# A nanobody against the ribosomal-protein-alanine acetyltransferase of Dellaglioa algida

The surface covered by the nanobody on this Dellaglioa algida ribosomal-protein-alanine acetyltransferase consisted mainly of two loops, one bearing a proline and a tryptophan, the other a pair of tyrosines. Neighbouring helices and strands completed the site. All structures and outcomes described here came from computation, and none was checked by experiment.

Target: MLKKFKARVKQIIPDFRIDEPARTLVFQNHRIQIRNETYFMTRAVVPDIPELLEIEKAVYDGKSPWSAKIFEGEICQKGRTLYLVLRKEDKMLGFIGCSTDALTGDVHITNIAVLPECQGRGMGNFLVTAITKRARLMKFKTVSLEVRRDNQAALNLYHQLGFNKVGIQENYYVEDGQDAVDMLLKLR

Starting nanobody: QVQLQESGGGLVQPGGSLRLSCAASGFTFSDRAMGWFRQAPGKEREFVAASSTSSGRANYADSVKGRFTISTDNAKNTVYLQMNSLNSGDTAVYYCAASGAVYGKYPRPELYEYWGQGTQVTVSS

Computed backbone of the complex, before any changes:
């Protein structure tokens, strides 16, 4: 916002830059099929937060890494984030979230979780693919994420999805000091 | 009520040093991640350094490794940031932050539930 105008000159210039939704990940709620079962994928909304917290508690030994306040802040960032939830018959089974950086053209996966009893059924793969598909359609350049260095299964999965290791961050995870592997998917 | 109060900012010449302090109150200081973030005018807030108050393990942004050192004094509920070899790129408002959870990623702002008001550091030649 710059001020000036006339006498000396004009202005308005705040210039109305309309930011909608040129660099957002647009998403429409829809039904999907995973291994012959029907699921419903929706954009997360604030009323979903209690269920998001329950999924995190189920994955992290009864404690949620993200508070309700953090989820609300992420879900409500217009044009800069996309959070998707996966449901079967009204039960939330998992979620994924990401943020976008218009300057670098990167979509960064910030959080992903699937209920423990639902793991191993392709849902994690599908959630990541939903983000990478939207990122490609909206002409982003890359998708990035971090994964625990000791999580070989996740490393293999991301490699199969086309991600490559591009770095290591030492002492990245709070709970045990584990390193993170930085992984990057080029979308071209 | 949780409070984080930063101090120790100021004006310093390139190559100089400053030590920031953050006094914490209103929560149990042990078993937390304590972090420092900074924001220069017109830029997004960025991670600087973080440490566990229990293990002492520290994580640093690449831009400050070898120049900055984070430490804690649990008896005083205080976290410090020693900043050496300062350059103009270090000019910013520096924020202290404290985690709410025991799981998470040191550089990610989502780990940190509580934030201070910030202290200005200006490196000027």
């Amino acid at each position: 916002m710059l001020k000036k105008f006339k006498a000396r000159v004009k202005q308005i210039i705040p210039d109305f830059r309309i930011d909608e939704p040129a660099r957002t990940l647009v998403f429409q709620n829809h039904r999907i099929q995973i291994r012959n079962e029907t699921y419903f994928m929706t954009r997360a909304v604030v009323p979903d937060i209690p269920e998001l917290l329950e999924i995190e508690k189920a994955v992290y030994d009864g404690k949620s890494p993200w508070s309700a306040k953090i989820f609300e802040g992420e879900i409500c960032q217009k044009g800069r984030t996309l959070y998707l939830v996966l449901r079967k018959e009204d039960k939330m089974l998992g979620f994924i979230g990401c943020s976008t950086d218009a300057l670098t053209g990167d979509v960064h996966i910030t959080n992903i979780a699937v209920l423990p009893e639902c793991q191993g059924r392709g849902m994690g793969n599908f959630l990541v693919t939903a983000i990478t598909k939207r990122a490609r359609l909206m002409k982003f350049k890359t998708v990035s994420l971090e994964v625990r260095r000791d999580n070989q299964a996740a490393l293999n999965l991301y490699h199969q999805l086309g991600f490559n290791k591009v770095g290591i961050q030492e002492n990245y995870y709070v709970e045990d000091g584990q390193d993170a592997v930085d992984m990057l998917l080029k979308l071209r | 009520q949780v409070q984080l109060q930063e101090s120790g900012g100021g004006l310093v010449q390139p190559g100089g040093s400053l030590r920031l302090s953050c006094a914490a109150s209103g929560f149990t200081f042990s078993d937390r991640a304590m972090g420092w973030f900074r924001q220069a005018p017109g830029k997004e807030r960025e991670f600087v350094a973080a440490s566990s108050t229990s293990s002492g393990r520290a994580n640093y942004a690449d831009s400050v490794k070898g120049r900055f050192t984070i430490s804690t004094d649990n008896a005083k509920n205080t976290v410090y940031l020693q900043m050496n070899s300062l350059n103009s790129g270090d000019t910013a408002v520096y924020y202290c932050a404290a985690s709410g959870a025991v799981y998470g990623k040191y550089p990610r702002p989502e780990l940190y539930e509580y934030w201070g008001q910030g202290t200005q550091v200006t490196v000027s030649s």

Residues are numbered sequentially along each chain, without an antibody numbering scheme. Each trial made one mutation in the parent sequence, the best design up to that point, and was compared with it.

## Trial 1: G104D

G104D, in CDR3, was predicted to destabilize the complex severely. The glycine had hydrogen-bonded through its backbone to target V174 and E175, whereas the aspartate variant could not be placed reliably on the target. So close an approach probably left little room for a side chain.

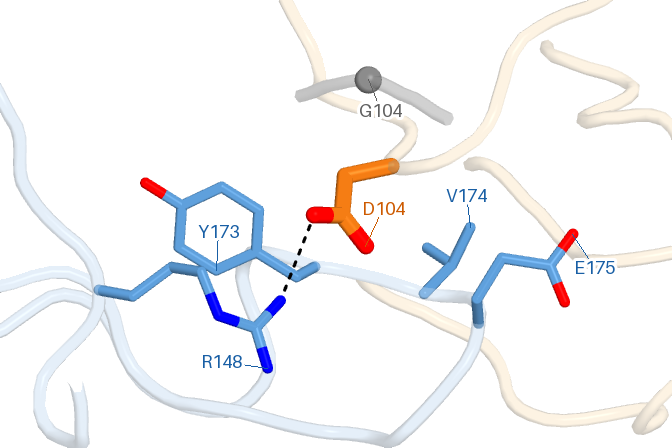
G104D near target Y173, V174 and E175, with the old side chain in gray, the new in orange and target residues in blue. These views use one predicted model apiece and draw its polar contacts as dashes; a bond that most other predictions lack is treated as absent in the text.

## Trial 2: K105R

With K105R, also in CDR3, predicted binding was essentially unchanged. Like lysine, arginine formed a salt bridge with target E146 and lay against Y172 and Y173. It added a hydrogen bond to the backbone of target T110, and framework E44 paired with target R80, but these brought no net advantage. Lysine was retained.

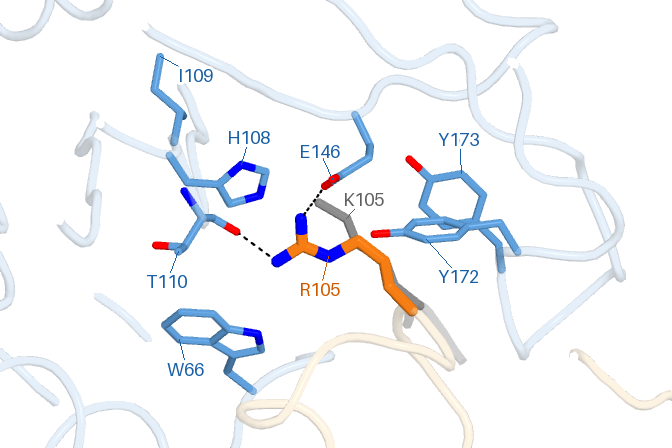
K105R with target T110, E146, Y172 and Y173.

## Trial 3: G104I

G104I was predicted to impair binding greatly. No dependable model of the complex emerged to replace the glycine's backbone bonds to target V174 and E175. Since a charged and a hydrophobic replacement fared alike, the position probably depended on glycine's small size or backbone freedom.

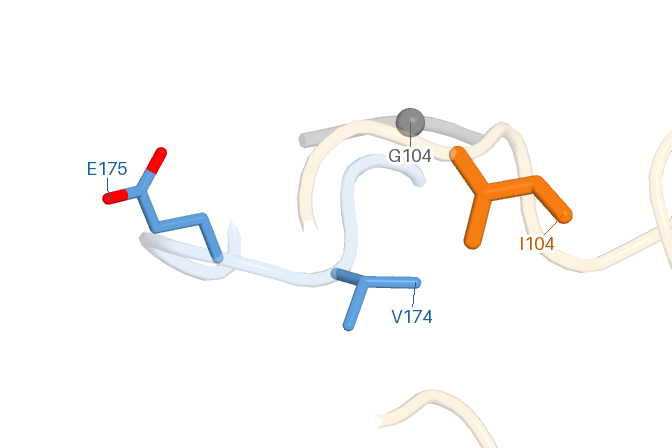
G104I beside target V174 and E175.

## Trial 4: K105W

A large loss of binding was predicted for K105W, and the nanobody's position became uncertain. Tryptophan could not reproduce the lysine's salt bridge with target E146, and its rigid rings may have fitted poorly beside Y172 and Y173. Together with the arginine result, this suggested a need for a long, flexible cation.

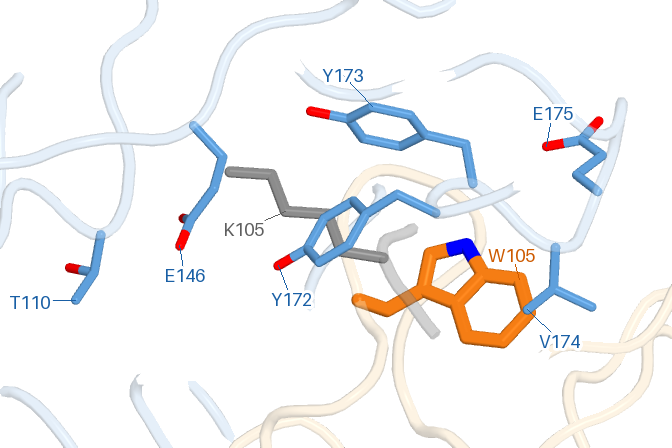
K105W among target E146, Y172 and Y173.

## Trial 5: A101S

The CDR3 mutation A101S was predicted to stabilize the complex. Serine kept the alanine's contact with target P65, while neighbouring binder V102 gained a backbone hydrogen bond to target E175. The benefit may have come from a subtle adjustment of the loop, as the new hydroxyl had no evident bonding partner on the target. A101S entered the parent sequence.

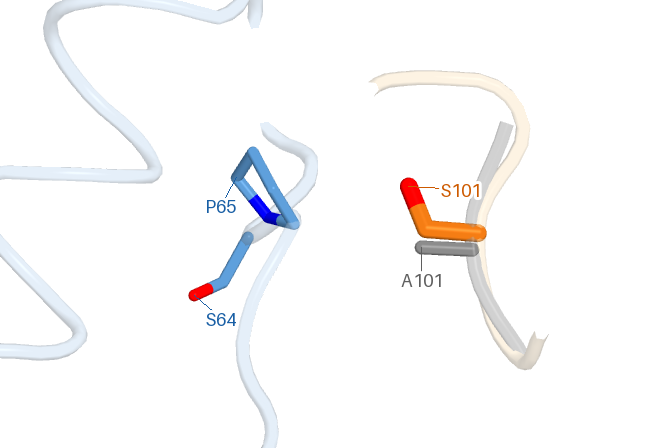
A101S next to target S64 and P65.

## Trial 6: E110Q

E110Q, further along CDR3, was predicted to boost binding. The glutamate had rested against target W66 and E74, bringing two negative charges together. Glutamine kept both contacts, also touched I70, and hydrogen-bonded to E74. A neutral amide of similar size thus appeared to turn a repulsion into an attraction.

Elsewhere, binder R108 gained a salt bridge with target E146 and hydrogen bonds to target H108 and Y172. Binder R57 lost contact with target G177, and the bond between binder V102 and target E175 disappeared. The mutation was carried forward.

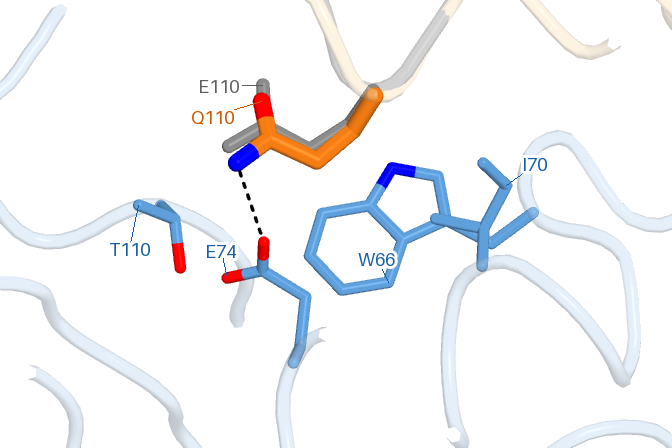
E110Q with target W66, I70 and E74.

## Trial 7: N59Y

In CDR2, N59Y was predicted to improve binding. Asparagine had hydrogen-bonded to the backbone of target E170 and N171. Tyrosine instead bonded to Q169 and leaned against Y172, while binder R57 picked up contacts with target D176 and G177. An aromatic surface with a polar tip apparently outweighed the lost bonds, and N59Y joined the parent sequence.

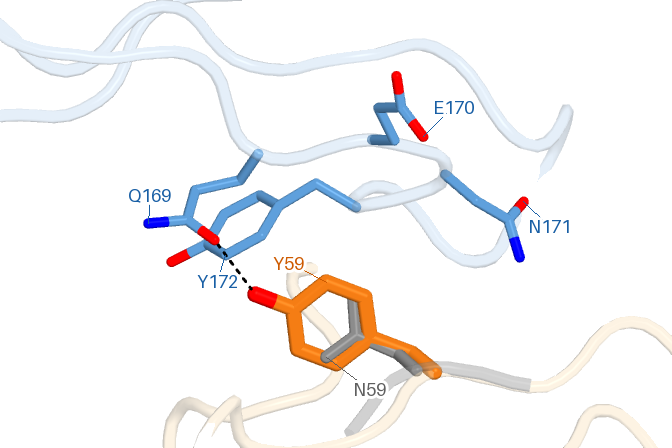
N59Y alongside target Q169, E170, N171 and Y172.

## Trial 8: S101M

S101M was predicted to diminish binding. Serine had sat against target P65, but the longer methionine only grazed K63, S64 and P65. This spot seemed better suited to a small residue, and serine stayed.

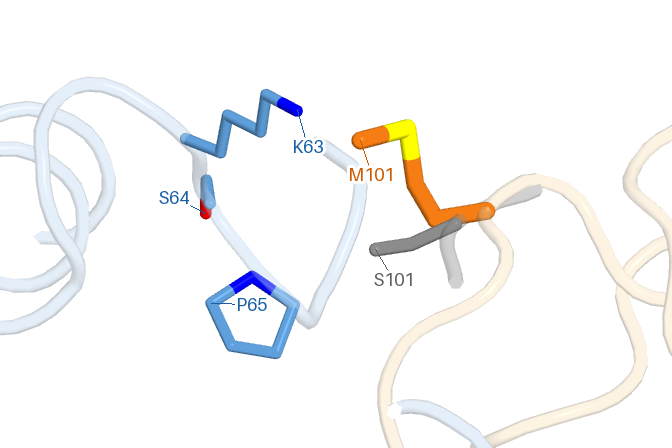
S101M near target K63, S64 and P65.

## Trial 9: L111R

The CDR3 mutation L111R was predicted to destabilize the complex markedly. Leucine had made a hydrophobic contact with target V174, and the arginine variant yielded no trustworthy arrangement of the two proteins. Placing a charge in these largely nonpolar surroundings was a plausible cause.

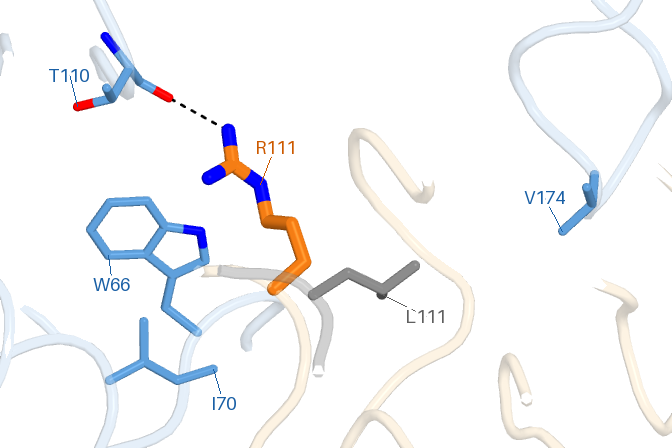
L111R with target W66, I70 and V174.

## Trial 10: Y106R

Predicted binding fell sharply with Y106R. This CDR3 tyrosine had stretched along target N171, Y172, Y173 and V174, with its backbone hydrogen-bonded to that of Y172. The arginine complex could not be modelled with assurance, suggesting that a flexible, charged chain was a poor substitute for the ring.

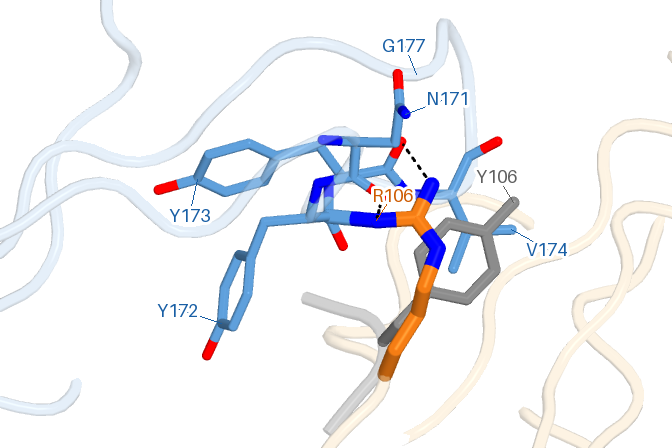
Y106R beside target N171, Y172, Y173 and V174.

## Trial 11: L111F

L111F left the predicted stability of the complex about the same. Phenylalanine exchanged the leucine's contact with target V174 for contacts with P65 and W66, while binder S101 lost touch with P65. Unlike arginine, a second hydrophobic residue was tolerated, so nonpolar character seemed more important than exact shape. The parent sequence kept leucine.

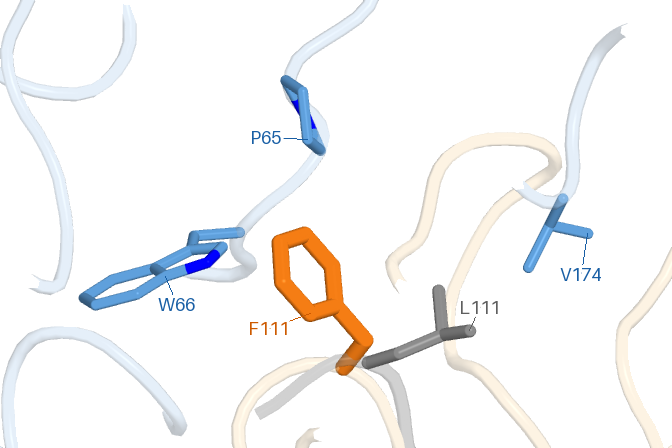
L111F among target P65, W66 and V174.

## Trial 12: E113D

No appreciable change in binding was predicted for E113D, near the end of CDR3. Aspartate preserved the hydrogen bond to target S67 and the backbone bond to K69, but lost the glutamate's packing against K69. That packing apparently mattered little, and the mutation was not adopted.

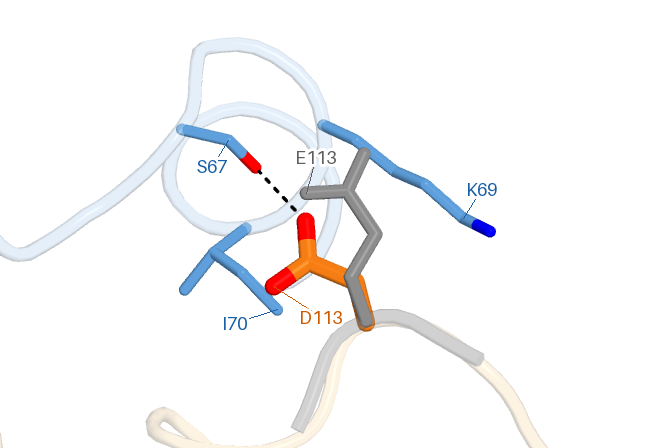
E113D with target S67, K69 and I70.

## Trial 13: Y106I

Y106I was predicted to impair binding severely. Of the tyrosine's partners, target N171 through V174, isoleucine touched only V174, and the backbone bond to Y172 was gone. Binder A33, in CDR1, also lost contact with V174. Hydrophobicity alone seemed insufficient here.

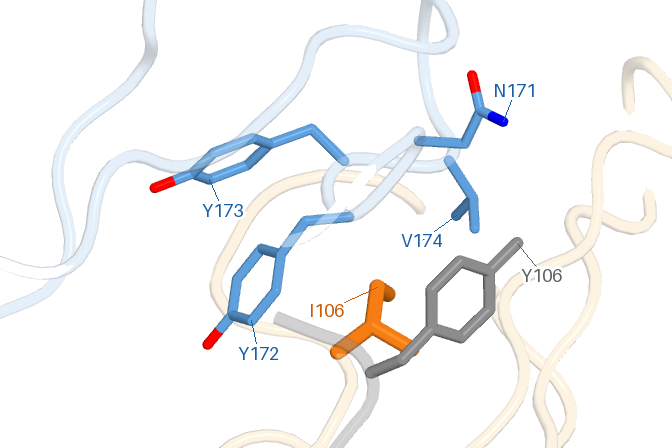
Y106I near target N171, Y172, Y173 and V174.

## Trial 14: Y106A

Y106A was predicted to diminish binding, though less drastically than arginine or isoleucine. Alanine likewise kept only the contact with target V174 and lacked the backbone bond to Y172, while binder Y59 gained packing against target Q169. The contacts did not fully explain the milder loss, but an ill-fitting side chain may have cost more than an empty space.

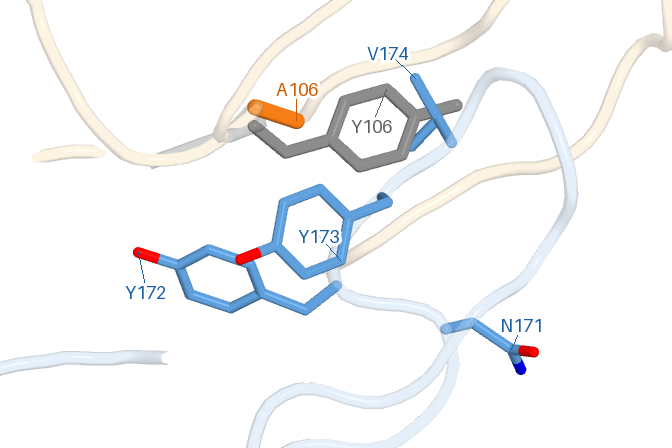
Y106A facing target N171, Y172, Y173 and V174.

## Trial 15: Y106W

Y106W was predicted to have little effect on binding. Tryptophan maintained the backbone bond to target Y172, covered Y172, Y173 and V174, and hydrogen-bonded to the backbone of N171. It was the only tested replacement to match tyrosine, which pointed to a need for a broad aromatic face. Tyrosine remained.

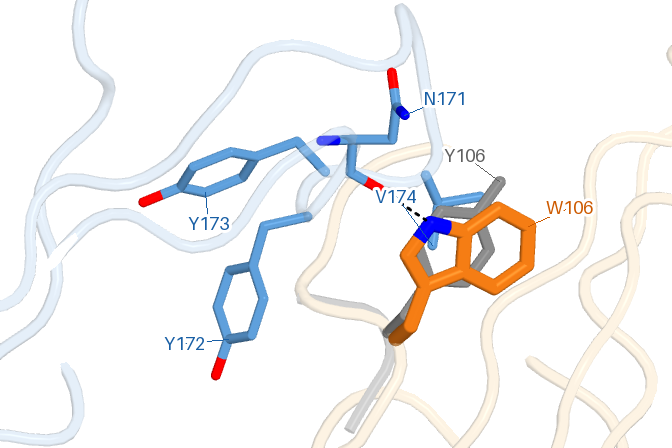
Y106W along target N171, Y172, Y173 and V174.

## The resulting design and the target's preferences

The best design combined N59Y, A101S and E110Q. It was predicted to bind far better than the starting nanobody, and its interface was modelled with confidence.

Final nanobody: QVQLQESGGGLVQPGGSLRLSCAASGFTFSDRAMGWFRQAPGKEREFVAASSTSSGRAYYADSVKGRFTISTDNAKNTVYLQMNSLNSGDTAVYYCAASGSVYGKYPRPQLYEYWGQGTQVTVSS

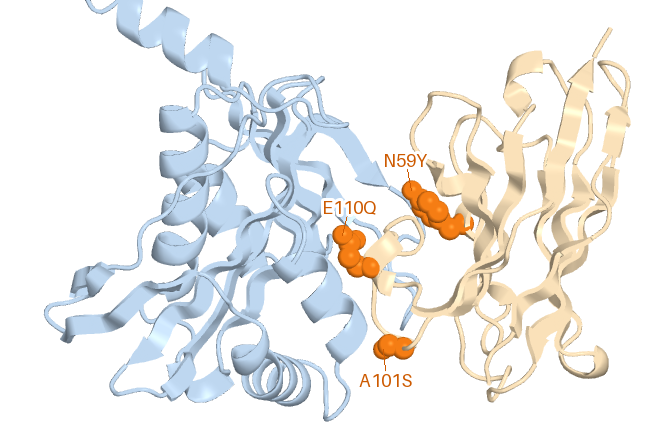
The whole final complex, with the target in pale blue, the binder in pale orange and side chains that differ from the start as orange spheres.

The predictions favored a CDR3 fitted closely to the target loop from N171 to E175. That fit rested on glycine at binder position 104, lysine or arginine at 105 to pair with target E146, a large aromatic residue at 106, and leucine or phenylalanine at 111.

Around this core, they favored a small residue, preferably serine, at binder position 101 beside target P65, a neutral amide at 110 facing target E74, and tyrosine at 59 against target Q169 and Y172. Either acidic residue served at binder position 113.

They disfavored adding a side chain at binder position 104, exchanging the cation at 105 for a bulky ring, or removing the aromatic ring at 106. A long side chain at 101, a negative charge at 110 and a positive charge at 111 were also predicted to weaken binding.